User: The target is a recombinase family protein from Brevibacillus, possibly a single domain of it: MKMIGVYSRTATKDEEAIKLQKEKCLMLIEKGRKVIFFTDNGVSGLENDRDGIAAMFEVARHNALERVIAVEPSRFSRDTNELSRIESDLRKYGVIIQYADTSTSDTVLLH
The starting nanobody, numbered sequentially along its chain, is: DVQLVESGGGLVQAGGSLRVSCAASGRTSDLNLVGWFRQAPGKEREFVAAIFLDVPLSYYADSVKGRFTISRDSAKNTVYLQMNSLKPEDTAVYYCAAVEIVEYYRLRPGSMFDYWGQGTQVTVSS

Predicted complex (target, then binder):
Amino acid sequence: MKMIGVYSRTATKDEEAIKLQKEKCLMLIEKGRKVIFFTDNGVSGLENDRDGIAAMFEVARHNALERVIAVEPSRFSRDTNELSRIESDLRKYGVIIQYADTSTSDTVLLH
Amino acid sequence: DVQLVESGGGLVQAGGSLRVSCAASGRTSDLNLVGWFRQAPGKEREFVAAIFLDVPLSYYADSVKGRFTISRDSAKNTVYLQMNSLKPEDTAVYYCAAVEIVEYYRLRPGSMFDYWGQGTQVTVSS
């Protein structure tokens, strides 16, 4: 069974903010699922070369991810064009994209 | 909770082959990644190889690529490390380790694993 990825990012190093992003995303994951974290702690959303993003695509390329969850789209990128490219590339690998803060039909945020 | 038991270590001549096994028991359904580490006398423990249990994805240290193969038998909850073309510098205690929640960057040096086996000695003579 494929894994569920969680992507977290902060522009400045902030381990508590990363932890909170992970906790929000974990609430959307059903019991018994295998999870993998990809993290860019202290990396601007406008940078082009991010280790967490690269790792996410490495795993996605091996057909190992069912979906990737982030709290909201700007975690992937604050550049609208790069965000669209990231989302398009994930979908090409068959990866479902889910946002914890903006997906009211699929989230437990109202709990 | 989870127990890991290594077996199959021993003495082998340089150029030879050996297969070590890691049997997992207990609450194993939540395990995601199983890895092999090794520690030679007077050296720090180092990563050797790792395999995800539910997807066909594995990783190797550069020093063992092309010589070692990690594999699993899901029916037996067992992970194998097939070691070919063995060298004296492969002499070490080999440890099995497992983790439930993977931090991807932790597959490199400094990886965090929740469960560890007792180790099995591999000795390669010249």
Where does it sit?

Advisor: It lies along the target strand running from Val35 to Asp40, reaching the neighbouring helices and the amino terminus. The nanobody's CDR3 pairs backbone to backbone with that strand, while CDR1 and CDR2 gather around target Lys34 and Met3. Every structure and binding effect here is inferred by computation, not observed. Each mutant is made from and compared with the incumbent, the best design so far.

User: Is Leu57Arg worth synthesizing if I want tighter binding?

Advisor: No, it is predicted to bind far worse. Leu57 in CDR2 rests against target His62, and the mutant has no reliable pose. A long, charged side chain probably suits that spot less than a compact hydrocarbon does.

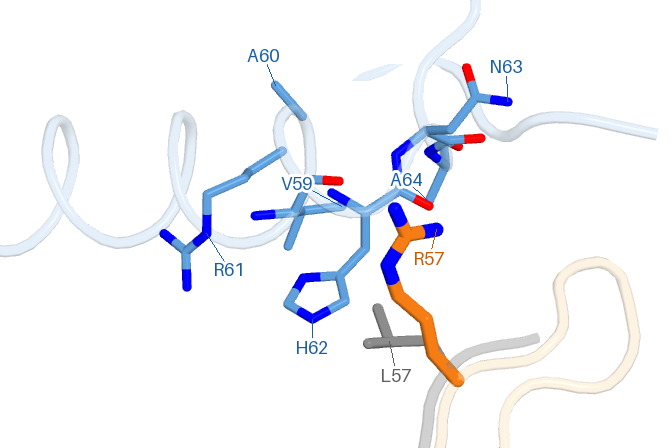
Leu57Arg overlaid on the incumbent's pose near target Val59 and His62, with the old side chain gray, the new orange and target residues blue. Only one of the repeated predictions is pictured each time, with dashes for its possible hydrogen bonds; a bond that most other predictions lack is treated as absent in the text.

User: My colleague thinks Asn32Phe with Leu57Ile weakens binding. Is that true?

Advisor: Yes, the prediction is far weaker binding, with no dependable placement. Asn32 in CDR1 lies against target Lys34 and hydrogen-bonds to the target's Val35 backbone, which a phenyl ring cannot do. Ile57 also changes shape beside target His62, so either could be responsible.

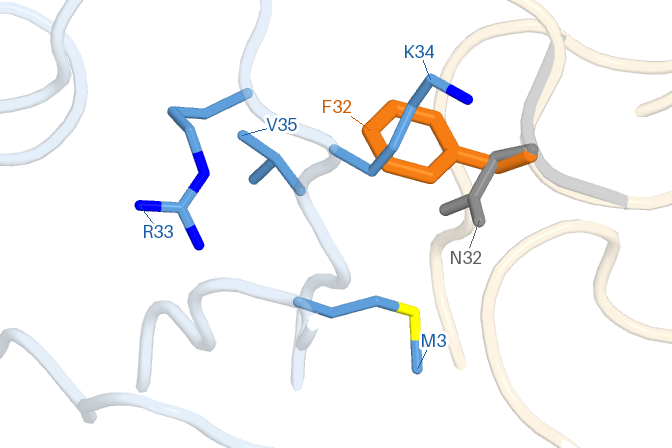
Asn32Phe overlaid near target Lys34 and Val35.

User: Determine whether binding rises after Tyr59Phe and Val102Asn.

Advisor: No, predicted binding falls sharply and the pose becomes uncertain. The binder's Tyr59 only grazes target Val59, whereas Val102 in CDR3 touches target Ile36 and pairs with the target's Phe37 backbone. A polar amide against isoleucine is a plausible cost, though untested alone.

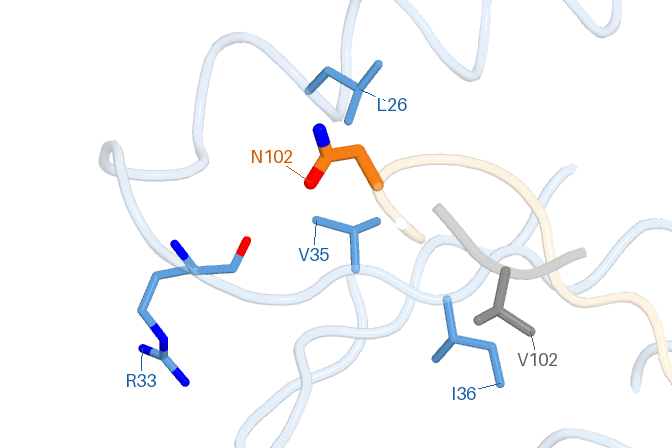
Val102Asn overlaid near target Val35 and Ile36.

User: Would Asn32Ala with Leu57Tyr be worth making?

Advisor: No, it is expected to bind far worse, and it finds no convincing pose. Alanine lacks the amide that reaches the target's Val35 backbone, and tyrosine adds bulk beside target His62. Their effects cannot be separated.

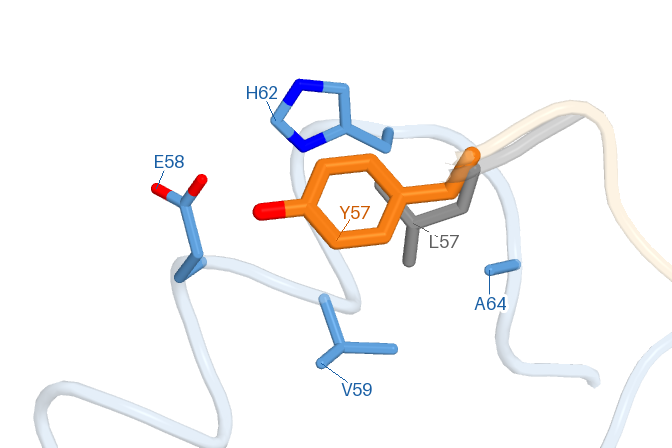
Leu57Tyr overlaid near target Val59 and His62.

User: Is my colleague right that Phe52Pro with Tyr59Phe binds more poorly?

Advisor: Yes, much more poorly in the model, with no settled pose. The binder's Phe52 covers hydrophobic target Met3 and Ile36. Proline removes that ring and may distort CDR2, although the hydroxyl lost from binder position 59 could also matter.

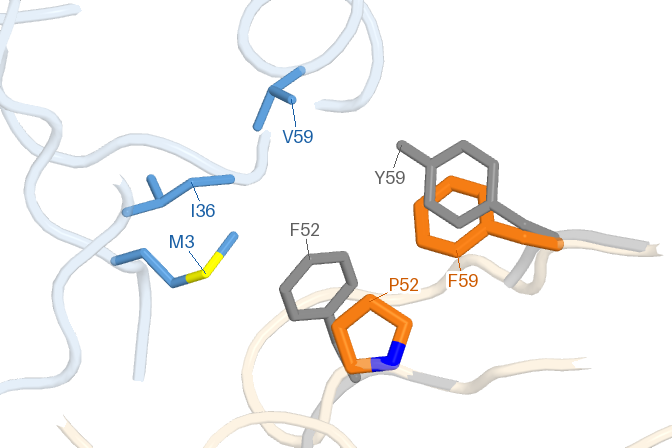
Phe52Pro and Tyr59Phe overlaid near target Met3, Ile36 and Val59.

User: Does binding rise after Asp54Lys and Val102Ile?

Advisor: No, computed binding drops steeply, leaving no trustworthy pose. Asp54 in CDR2 forms a salt bridge with target Lys34 and a backbone hydrogen bond with target Met1. Lysine would bring like charges together, while the larger Ile102 might crowd target Ile36.

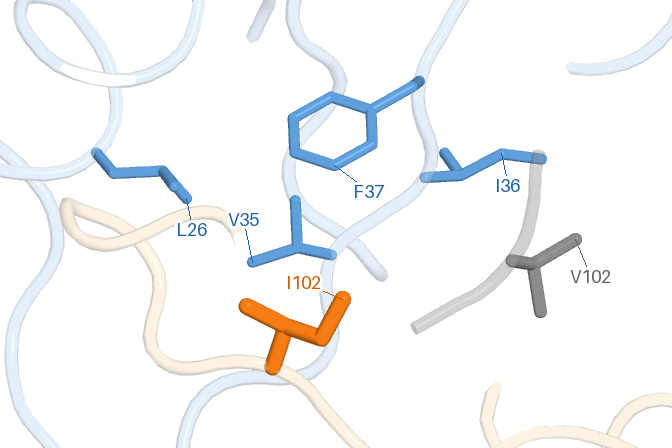
Val102Ile overlaid near target Ile36 and Phe37.

User: Is Tyr104Ile worth synthesizing?

Advisor: Probably not; predicted binding is about unchanged. Tyr104 in CDR3 lies against target Ile36, Phe38, Ala55 and Val59, and its backbone bonds to target Phe37. Isoleucine keeps all but the Val59 contact, and binder Leu107 now meets target Ala55. The aromatic ring seems dispensable.

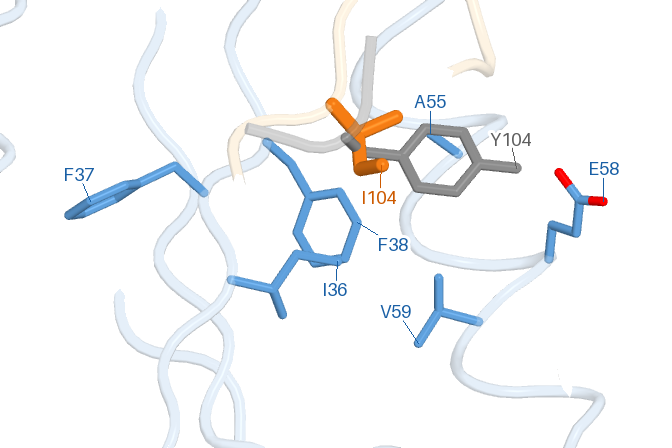
Tyr104Ile among target Ile36, Phe38, Ala55 and Val59.

User: My colleague expects Ile101Met with Tyr104Arg to bind worse. Do you agree?

Advisor: Yes, it is predicted to be far worse, and its position is unresolved. Ile101 in CDR3 leans on target Phe37, and methionine is longer and more flexible. Arg104 would carry charge into a largely nonpolar patch. Either might hurt.

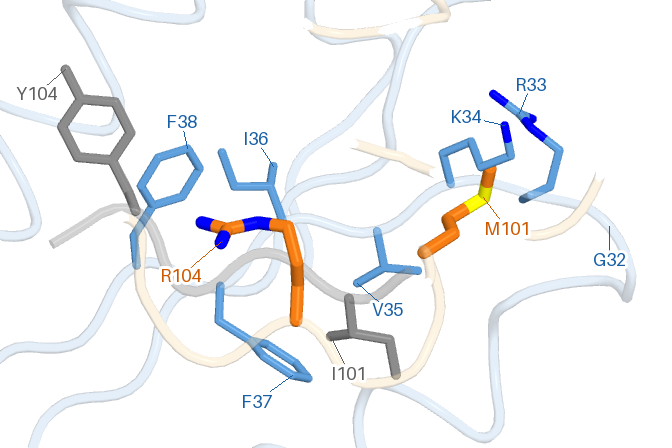
Tyr104Arg and Ile101Met overlaid near target Ile36, Phe37 and Phe38.

User: Determine whether Ile101Asn with Tyr104Gly raises binding.

Advisor: No, modelled binding falls a long way, with no credible pose. Asparagine puts a polar group against target Phe37, and glycine removes the side chain touching target Ile36 and Phe38. This pair cannot show what either does alone.

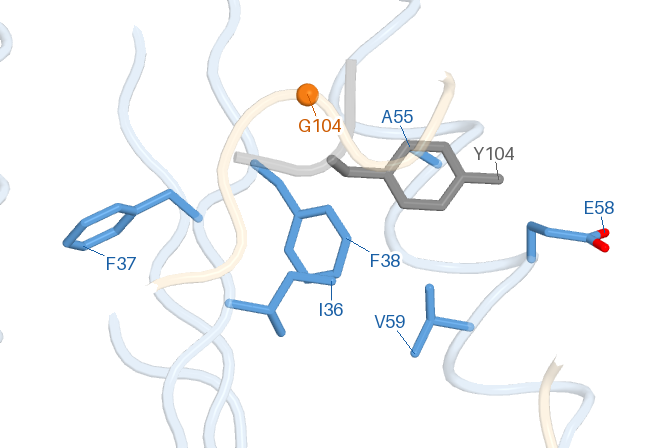
Tyr104Gly overlaid near target Ile36, Phe38 and Ala55.

User: Should I make Phe52Tyr with Tyr104Phe for tighter binding?

Advisor: No, it is predicted to bind far worse and lacks a reliable pose. A hydroxyl is added beside target Met3 and Ile36, and another is removed from CDR3. Since Ile104 is tolerated without one, I suspect the binder's Tyr52, but that is inference.

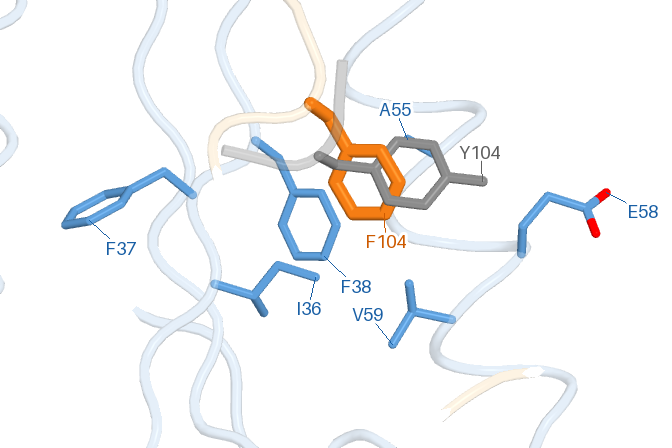
Tyr104Phe beside target Ile36, Phe38 and Val59.

User: Is it true, as my colleague says, that Asn32Gln with Tyr104Leu binds more poorly?

Advisor: Yes, predicted binding is weaker. Gln32 retains the contacts with target Lys34 and Val35. Leu104 loses target Val59 but keeps the rest, just as isoleucine does without penalty, so the contacts do not explain the decline.

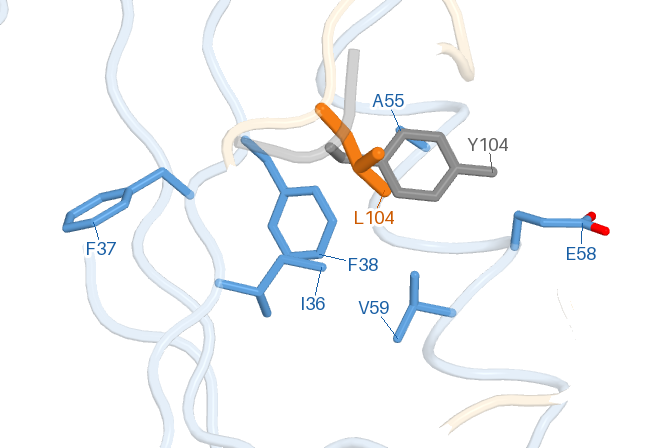
Tyr104Leu beside target Ile36, Phe38 and Ala55.

User: Does binding go up with Leu31Tyr and Leu57Thr?

Advisor: No, it is computed to fall heavily, and no clear pose emerges. Leu31 in CDR1 bonds to target Lys34 through its backbone, so tyrosine might act by reshaping the loop. Thr57 offers target His62 less nonpolar surface than leucine. Neither is isolated.

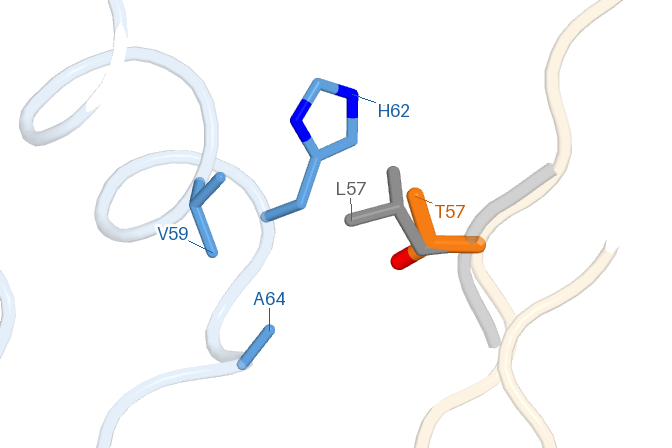
Leu57Thr overlaid near target Val59 and His62.

User: Is Ile101Val with Tyr105Asn worth synthesizing?

Advisor: Yes, likely: it is predicted to bind better and becomes the incumbent. Val101 still rests on target Phe37. Tyr105 has no steady target contact, whereas Asn105 hydrogen-bonds to the target's Thr39 backbone, extending CDR3's hold along the strand. That bond may explain the gain, but the substitutions come together.

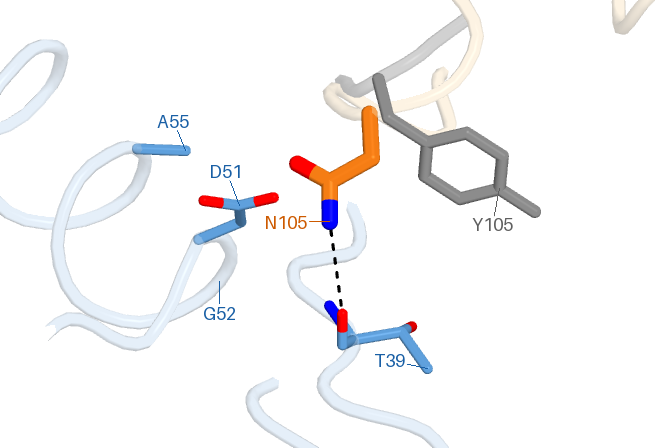
Tyr105Asn near target Thr39, Asp51 and Gly52.

User: My colleague thinks Tyr104Gly binds more poorly than this incumbent. Is that so?

Advisor: No, it is predicted to bind far more strongly and takes over as incumbent. Glycine gives up tyrosine's packing and a hydrogen bond to target Glu58, but keeps the backbone bond to target Phe37. Binder Glu103 stops packing against that phenylalanine, while Asn105 gains contact with target Asp51 and Gly52.

Removing the side chain may let the loop settle closer. The earlier glycine mutant carries Asn101 and Tyr105, so the benefit apparently depends on its neighbours.

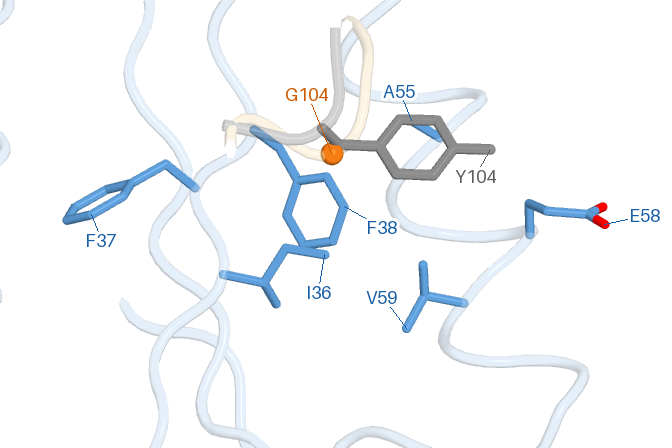
Tyr104Gly near target Phe37, Phe38 and Glu58.

User: Determine whether binding rises after Glu103Ser and Asn105Arg.

Advisor: No, predicted binding plunges and the pose is undetermined. Glu103 in CDR3 forms a salt bridge with target Lys22 and a hydrogen bond with target Thr39. Serine cannot supply that charge, and arginine may be too large for Asn105's place beside target Asp51 and Gly52.

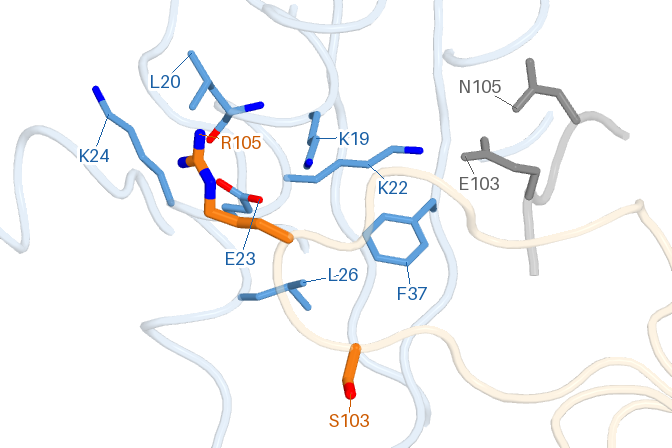
Asn105Arg and Glu103Ser overlaid near target Lys22 and Phe37.

User: Is Asp54Lys with Tyr59Glu worth making?

Advisor: No, expect far weaker binding; the model cannot place it reliably. Glu59 adds charge where the binder skims target Val59, and Lys54 again removes the salt bridge to target Lys34. Both Lys54 mutants fare badly, which suggests repulsion, though each has another substitution.

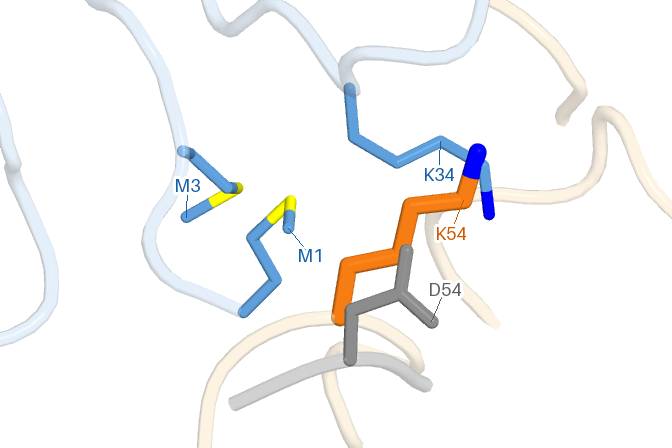
Asp54Lys overlaid near target Met1, Met3 and Lys34.

User: Is my colleague right that Asn32Ile with Gly104Asn weakens binding?

Advisor: Yes, greatly, according to the prediction. Ile32 still touches target Lys34 but loses the bond to target Val35. Asn104 bonds to the target's Thr39 backbone, while Asn105 loses that bond and its contact with target Asp51, bonding to the target's Ala55 backbone instead.

Binder Glu103 gains packing against target Phe37 and Thr39, but binder Asp54 loses its backbone bond to target Met1. The new contacts apparently fail to offset the lost ones.

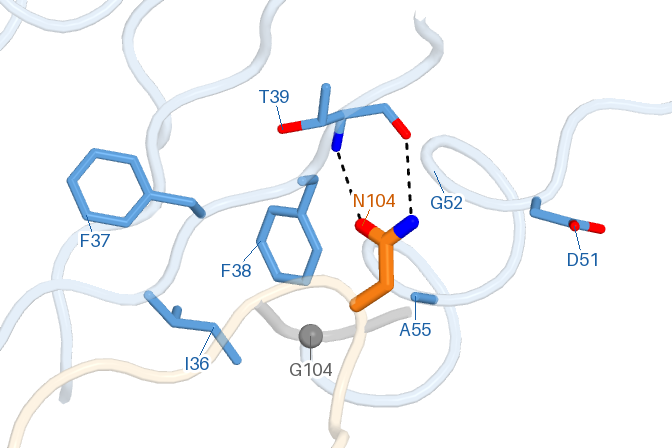
Gly104Asn near target Phe37, Thr39 and Ala55.

User: Does binding rise after Pro109Glu and Phe113Tyr?

Advisor: Yes, predicted binding rises, making this the incumbent. Neither CDR3 position touches the target steadily before or after, so contacts offer no explanation. An effect on loop shape is possible.

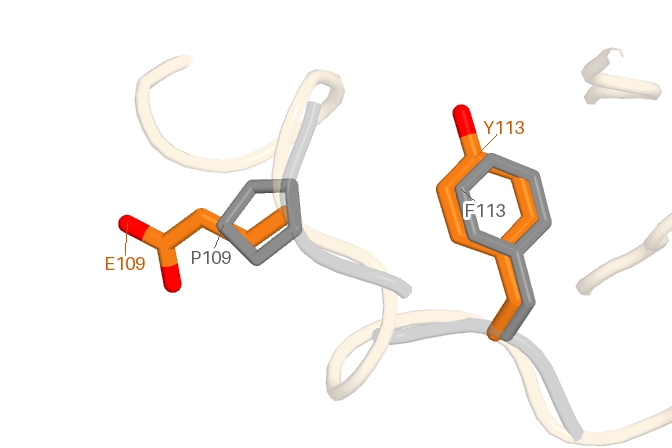
Pro109Glu and Phe113Tyr, with no target residue close enough to be drawn.

User: Which design is best overall?

Advisor: The last incumbent, carrying Ile101Val, Tyr104Gly, Tyr105Asn, Pro109Glu and Phe113Tyr. It has a confidently modelled interface and is predicted to bind far better than the start.

Its sequence is: DVQLVESGGGLVQAGGSLRVSCAASGRTSDLNLVGWFRQAPGKEREFVAAIFLDVPLSYYADSVKGRFTISRDSAKNTVYLQMNSLKPEDTAVYYCAAVEVVEGNRLREGSMYDYWGQGTQVTVSS

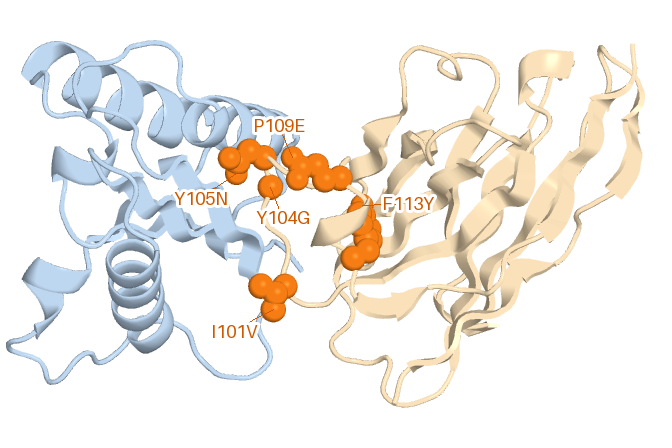
The whole final complex, with the target pale blue, the binder pale orange and side chains differing from the start as orange spheres.

User: What does this target want from a binder?

Advisor: The predictions favor a CDR3 lying close along the target's strand. Small hydrophobic Val101 and Val102 meet target Phe37 and Ile36, and acidic Glu103 pairs with target Lys22. The backbones of Val102 and Gly104 bond to target Phe37, while Asn105's small amide reaches the target's Thr39 backbone. With these neighbours, glycine is clearly preferred to tyrosine at 104.

Elsewhere they favor keeping the binder's Asn32 for the target's Val35 backbone, acidic Asp54 for target Lys34, aromatic Phe52 over target Met3 and Ile36, and Leu57 against target Val59 and His62. Glu109 and Tyr113 help as a pair, without steady contact.

They disfavor arginine at binder position 57. Less certainly, because those substitutions come in pairs, they argue against positive charge at binder positions 54, 104 and 105, polar residues at 101 and 102, and replacing Asn32, Phe52 or Glu103.